Student: The target is a bacterial uroporphyrinogen-III C-methyltransferase: MAEIRIKRVYETPTENDGFRVLVDRLWPRGISKEHAALADWWKDIAPSPELRKWFGHKAENFAEFTEKYRTELSTGSAAPAHMKTAAEHLAKGENVTLLYGAKDPKLNQAVVLRDWMNGMMDK

The starting binder is a nanobody: QVQLQESGGGLVQAGGSLRLSCAASGRTDSISRMGWYRQAPGKEREFVATISWDGDIAYADSVKGRFTISRDNAKNTVYLQMNSLKPEDTAVYYCAALAFEGSPSGIFLPARMYWGQGTQVTVSS

The predicted pose of the binder on its target:
């Protein structure tokens, strides 16, 4: 079954990535658009600049970051259209890969976003 | 809220054809896309074909050129014409519908997949 995955943007694209979308607000350093091979850039679904700065990628802040980011996703205007797009790709049997630039594979916004999006779907 | 009923499965010799049907009932106005998945014994369920309400069609690579999906919007029914069948096409075929159910507040658009009970397709060599 198709699924929502996360992947660091610097890793090599594969066919199994399906719909590849960047979920950072700022373009990651050191990668061209050709090498990133994006289907789209969902800049507006990323954490607000204020929340990102407050988080600072500090492990002790991640639990609170998670709650605040989920609140931004649930109350903001950006997520509904992107959720529809993701659901349509999954329904076509295509994976959706959320790409992120952060070095930490566990303490980043893409983990939170994937979990939030999965919770908004009934499989 | 959406019910799906498949029909048209059966036993056929390799090289033969079958036509599957899936009728949707209930809250069919929420359906954006219908399609077909299949599951062979011991394997994961896999995508076969899909068609959206406005006619966007996709196929799995393994069935392109042999299978054709179509719909009759007046009857809320989708069809899968399966030609040049191979033993590898043997599986339970499931109808699926993607629906978007609006919230009264309009804040978000939850997505839901509905599934039929499945119809067996068996292709003998």
């Amino acid at each position: 079954m198709a699924e929502i995955r996360i992947k660091r943007v610097y890793e090599t694209p594969t066919e199994n990535d399906g719909f590849r979308v960047l979920v950072d607000r700022l373009w990651p350093r050191g990668i061209s658009k050709e090498h990133a091979a994006l289907a789209d850039w969902w800049k507006d679904i990323a954490p607000s600049p204020e929340l990102r700065k407050w988080f600072g990628h500090k492990a002790e802040n991640f639990a609170e970051f998670t709650e605040k980011y989920r609140t931004e996703l649930s109350t903001g205007s950006a997520a509904p259209a992107h959720m529809k797009t993701a659901a349509e790709h999954l329904a076509k049997g295509e994976n959706v890969t959320l790409l992120y630039g952060a070095k930490d594979p566990k303490l980043n916004q893409a983990v939170v976003l994937r979990d939030w999006m999965n919770g908004m779907m009934d499989k | 809220q959406v019910q799906l009923q498949e029909s048209g499965g059966g036993l056929v010799q390799a090289g033969g054809s079958l036509r599957l049907s899936c009728a949707a009932s209930g809250r069919t106005d929420s359906i954006s896309r219908m399609g077909w998945y299949r599951q062979a014994p011991g394997k994961e369920r896999e995508f076969v074909a899909t068609i959206s309400w406005d006619g966007d069609i996709a196929y799995a690579d393994s069935v392109k050129g042999r299978f054709t999906i179509s719909r009759d919007n007046a009857k809320n029914t989708v069809y899968l014409q399966m030609n040049s069948l191979k033993p590898e096409d043997t599986a339970v075929y499931y109808c699926a519908a993607l629906a978007f159910e609006g919230s009264p507040s309009g804040i978000f658009l939850p997505a839901r997949m509905y599934w039929g009970q499945g119809t067996q397709v068996t292709v003998s060599s």

Where do they meet?

Tutor: Mainly along the target's helical stretch from P80 to K92 and its tail, M120 to K123. The binder's CDR1 reaches target E88, CDR2 meets K92, and CDR3 covers the helix and pairs with the tail's backbone. Framework residues also contribute, some touching target M1. Numbering is sequential along each chain, not an antibody scheme. All structures and binding changes here are computed, not measured.

Student: Taking that design as the template, how does the mutation A111W affect affinity?

Tutor: Predicted affinity decreases. In CDR3, A111 makes backbone hydrogen bonds with target M120 and D122. The variant has no reliable pose, but tryptophan may be too bulky to permit that pairing.

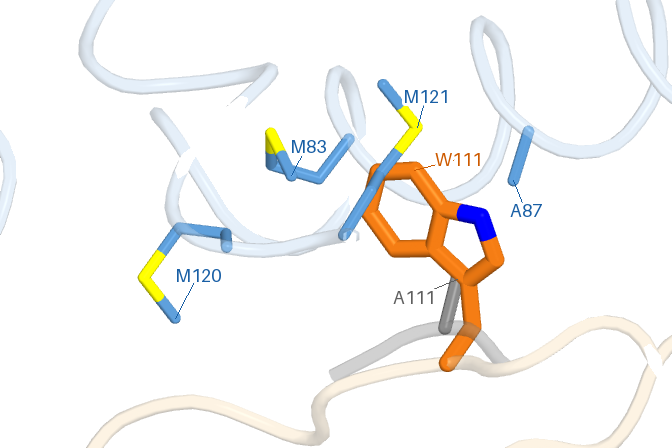
A111W, with the old side chain gray, the new one orange, and target M83, A87, M120 and M121 blue. Throughout, dashed lines are the polar contacts of just the one model drawn; the text goes by what most predictions agree on, which may be fewer bonds.

Student: Would A111H be a step backward?

Tutor: Yes, modelled binding worsens. Again the binder cannot be placed with confidence, suggesting that even a smaller ring fits poorly beside the target's tail.

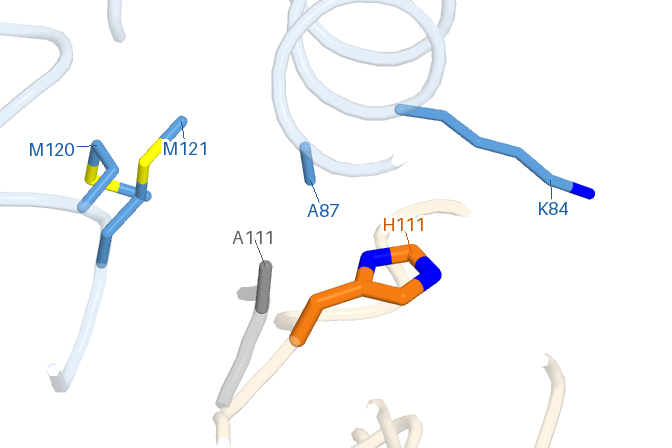
A111H overlaid on the template's pose, near target K84, A87, M120 and M121.

Student: What happens to binding in the L98F variant?

Tutor: It is predicted to go down. L98 in CDR3 rests against target A87, E88 and A91. Phenylalanine's placement is uncertain, though its rigid ring may suit that helix face less well.

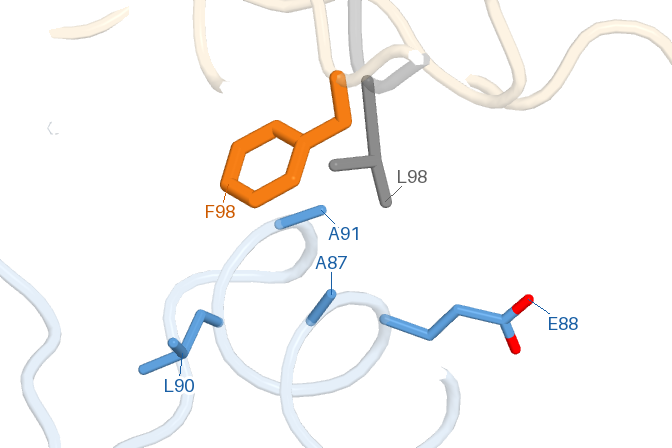
L98F beside target A87, E88, L90 and A91.

Student: I'm deciding whether to order M113F. Does it bind better or worse than the template?

Tutor: Far better, by prediction. This CDR3 residue keeps its backbone hydrogen bond to target D122 and gains contact with A91 and K123. The ring plausibly supplies nonpolar packing between helix and tail. This variant becomes the template.

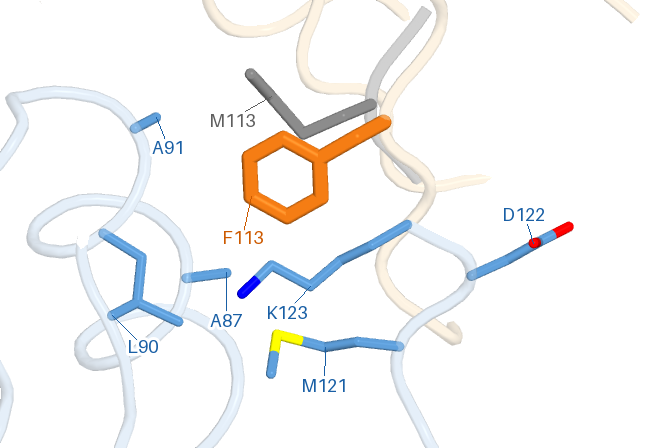
M113F among target A87, L90, A91, M121, D122 and K123.

Student: Is F108D a stronger binder than this template?

Tutor: No, it is computed to be about equivalent, so F108 stays. That CDR3 ring touches target P80, M83, W116 and M120, whereas aspartate only grazes M120. Binder L109 picks up contact with M120, which may compensate.

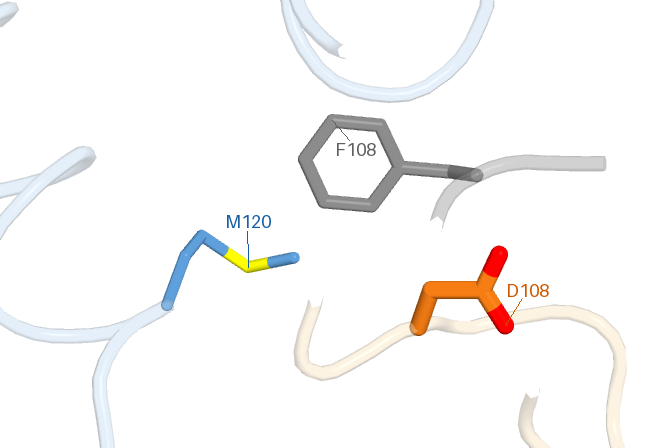
F108D near target M120, with the template overlaid on the variant's pose.

Student: Will F113I let the binder engage more strongly?

Tutor: No, far less strongly in the model, and no dependable pose emerges. Isoleucine is shorter and branches near the backbone, so it probably cannot reproduce the ring's fit against target A91 and K123.

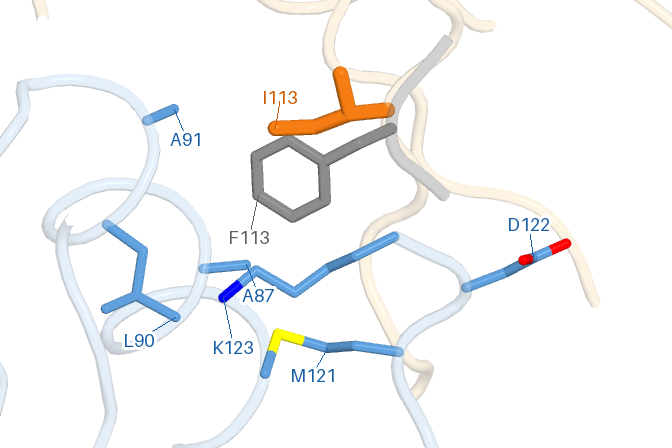
F113I overlaid on the template's pose, near target A91, M121, D122 and K123.

Student: Evaluate the effect of F100Y on affinity.

Tutor: Computed affinity decreases. This CDR3 ring still lies against target K84 and A87, and tyrosine adds hydrogen bonds to E88 and the K84 backbone. Perhaps these fail to repay the cost of stripping water from its hydroxyl.

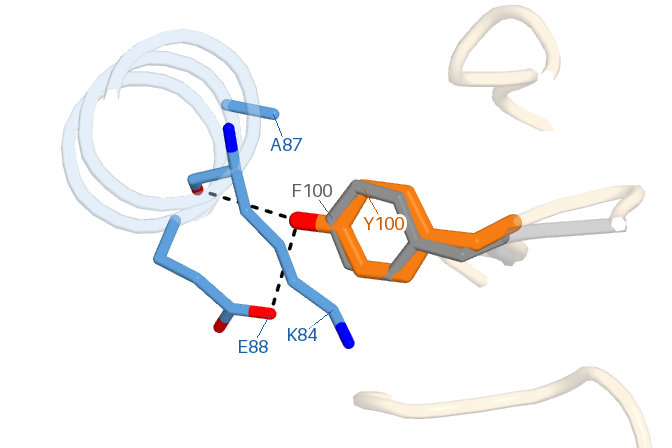
F100Y beside target K84, A87 and E88.

Student: Would D56Y set the binder back?

Tutor: Yes, predicted binding worsens sharply. D56 in CDR2 forms a salt bridge with target K92. Neutral tyrosine cannot replace that charge pairing, which may be why the pose becomes uncertain.

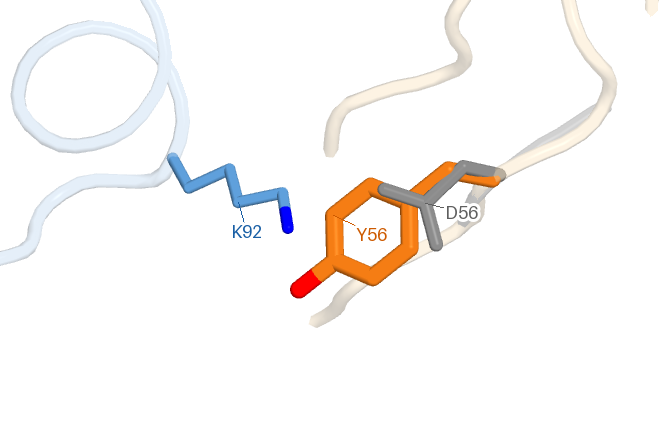
D56Y overlaid on the template's pose, near target K92.

Student: What happens to binding with L98K?

Tutor: It is expected to fall steeply. There is no trustworthy pose, but lysine would bring a charge to where leucine covers target A87 and A91. Burying it is probably costly, even with target E88 nearby.

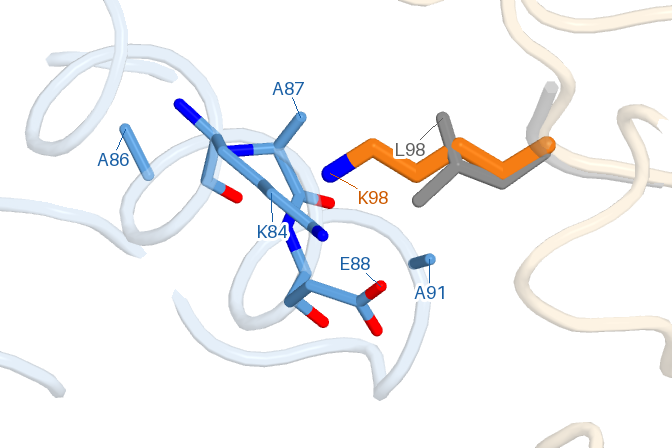
L98K overlaid on the template's pose, near target K84, A87, E88 and A91.

Student: If I order D56R, should I expect better or worse binding?

Tutor: Much worse; modelled binding drops and the pose is unresolved. Arginine puts a positive charge where aspartate pairs with target K92, presumably turning attraction into repulsion.

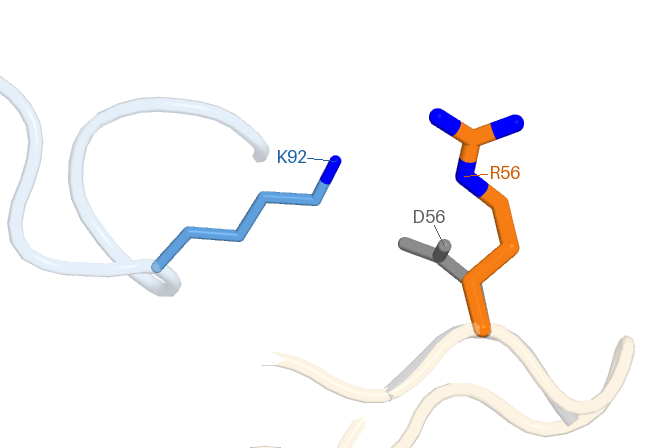
D56R overlaid on the template's pose, near target K92.

Student: Is F108Y stronger than the template?

Tutor: No, the predictions are about equal, and F108 remains. Tyrosine keeps contact with target M120 but loses P80, M83 and W116. As with aspartate, those contacts appear dispensable in this template.

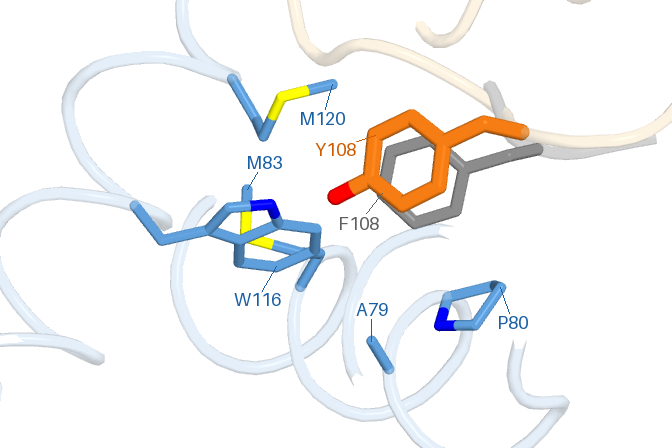
F108Y with target A79, P80, M83, W116 and M120.

Student: Will A111V let it hold the target more strongly?

Tutor: No, about as strongly, by prediction, so alanine stays. Valine preserves the backbone bonds to target M120 and D122 and also touches A87. The position seems to accept a small side chain, unlike the rings tried on the starting design.

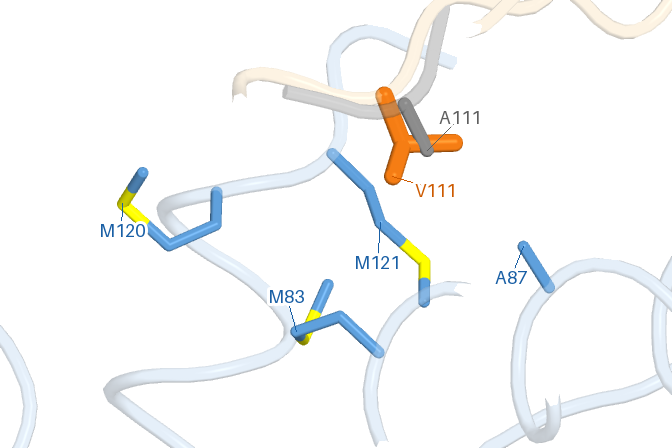
A111V beside target M83, A87, M120 and M121.

Student: What is the effect of P110R on affinity?

Tutor: Predicted affinity increases greatly, making this the template. The contacts hardly explain it: the CDR3 proline brushes target M120, and arginine only skims M120 and D122. Target P80 meanwhile trades binder F108 for L109. Removing proline's backbone constraint may let the loop settle better.

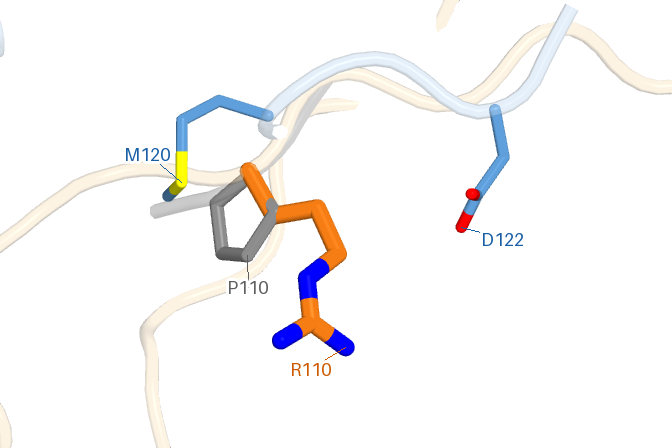
P110R near target M120 and D122.

Student: On this template, would A111V be a step backward?

Tutor: No, the prediction is more like standing still. Valine retains the backbone bonds and adds contact with target A87 and M121, while binder R33 loses touch with target A91. The template keeps alanine.

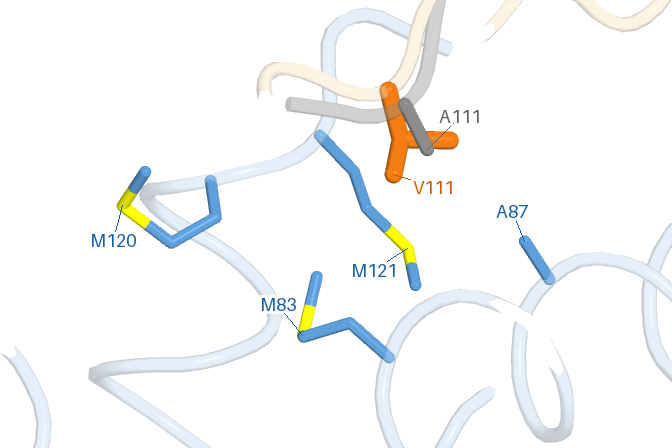
A111V with target M83, A87, M120 and M121.

Student: What does T50P do to binding?

Tutor: Modelled binding goes far down. Both residues at this CDR2 position lie against target K92, so the contacts give no explanation. Proline lacks a backbone amide hydrogen and may disturb the nanobody's own strand.

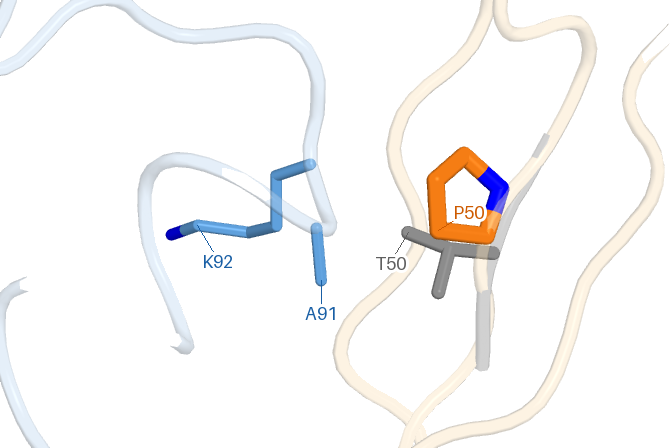
T50P beside target A91 and K92.

Student: Suppose I order G102Y. Is it better or worse than the template?

Tutor: Better; predicted binding improves, and the mutation is carried forward. Glycine here in CDR3 makes no lasting target contact, while tyrosine hydrogen-bonds to target K84. Binder F108 also gains target P80, M83 and K84 as binder L109 leaves P80, so the benefit may be partly indirect.

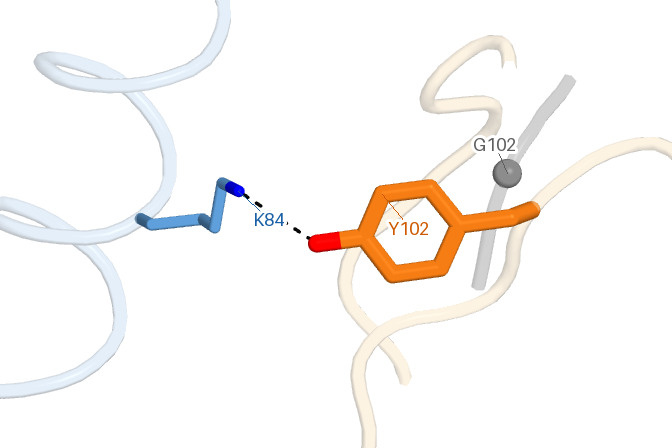
G102Y near target K84.

Student: Is L98F a stronger binder than this updated template?

Tutor: No, it is computed to be far weaker. The ring touches target A87, E88 and A91, just as leucine does. Elsewhere, binder Y102 gains packing against target K84, and binder A111 against M121, but binder A58 loses target K92 and binder F100 loses A87. The extra bulk may unseat other parts of the interface.

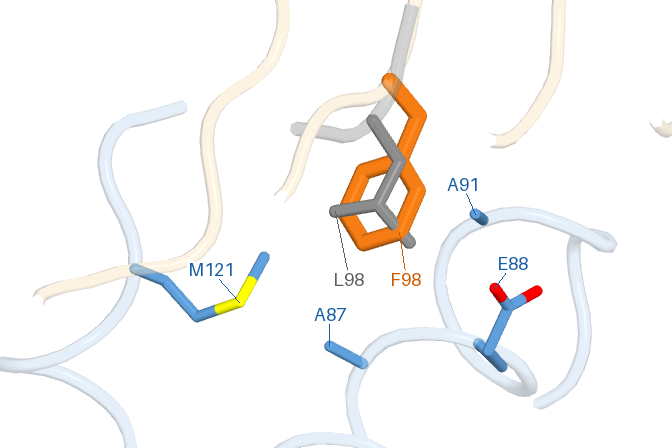
L98F with target A87, E88, A91 and M121.

Student: Will R110L let the binder engage more strongly?

Tutor: No, about as strongly in the model, so arginine stays. Leucine settles against target M120, where arginine only brushes M120 and D122. Since a neutral residue does as well, the P110R gain probably owes more to losing proline than to adding charge.

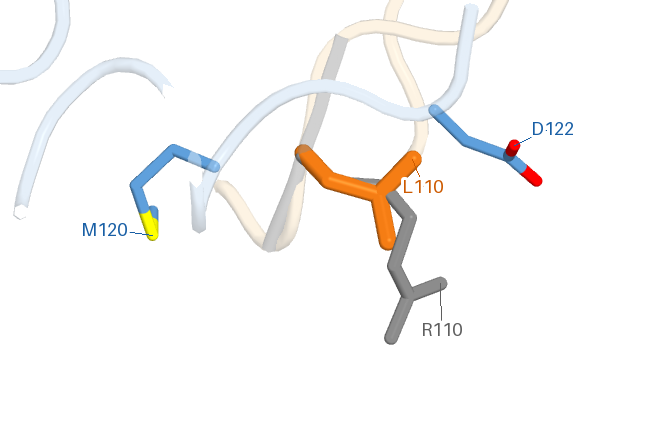
R110L near target M120 and D122.

Student: Which design comes out best overall?

Tutor: The one carrying M113F, P110R and G102Y, predicted to bind far better than the start, with a confidently modelled interface: QVQLQESGGGLVQAGGSLRLSCAASGRTDSISRMGWYRQAPGKEREFVATISWDGDIAYADSVKGRFTISRDNAKNTVYLQMNSLKPEDTAVYYCAALAFEYSPSGIFLRARFYWGQGTQVTVSS

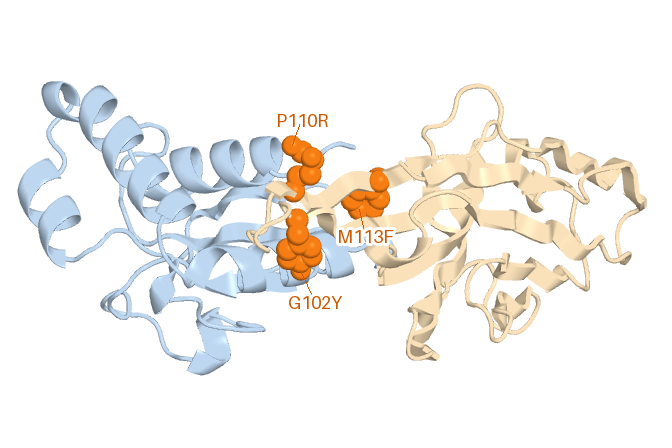
The final complex, with the target pale blue, the binder pale orange and the mutated side chains as orange spheres.

Student: So what does this target want from a binder?

Tutor: The predictions favor a CDR3 that fits both helix and tail. Against the target's A87 and A91 face, they prefer binder L98, F100 and F113, with Y102 reaching target K84. Along the tail, they favor backbone pairing through binder 111 and 113, alanine or valine at 111, and arginine or leucine over proline at 110. Binder D56 supplies the negative charge for target K92, while position 108 seems tolerant. Binder S32 and R33 also engage target E88, and binder R112 pairs with D122, though no variant tests them.

In the binder, the predictions argue against large rings at 111, phenylalanine or lysine at 98, isoleucine at 113, tyrosine at 100, proline at 50 and losing the acid at 56.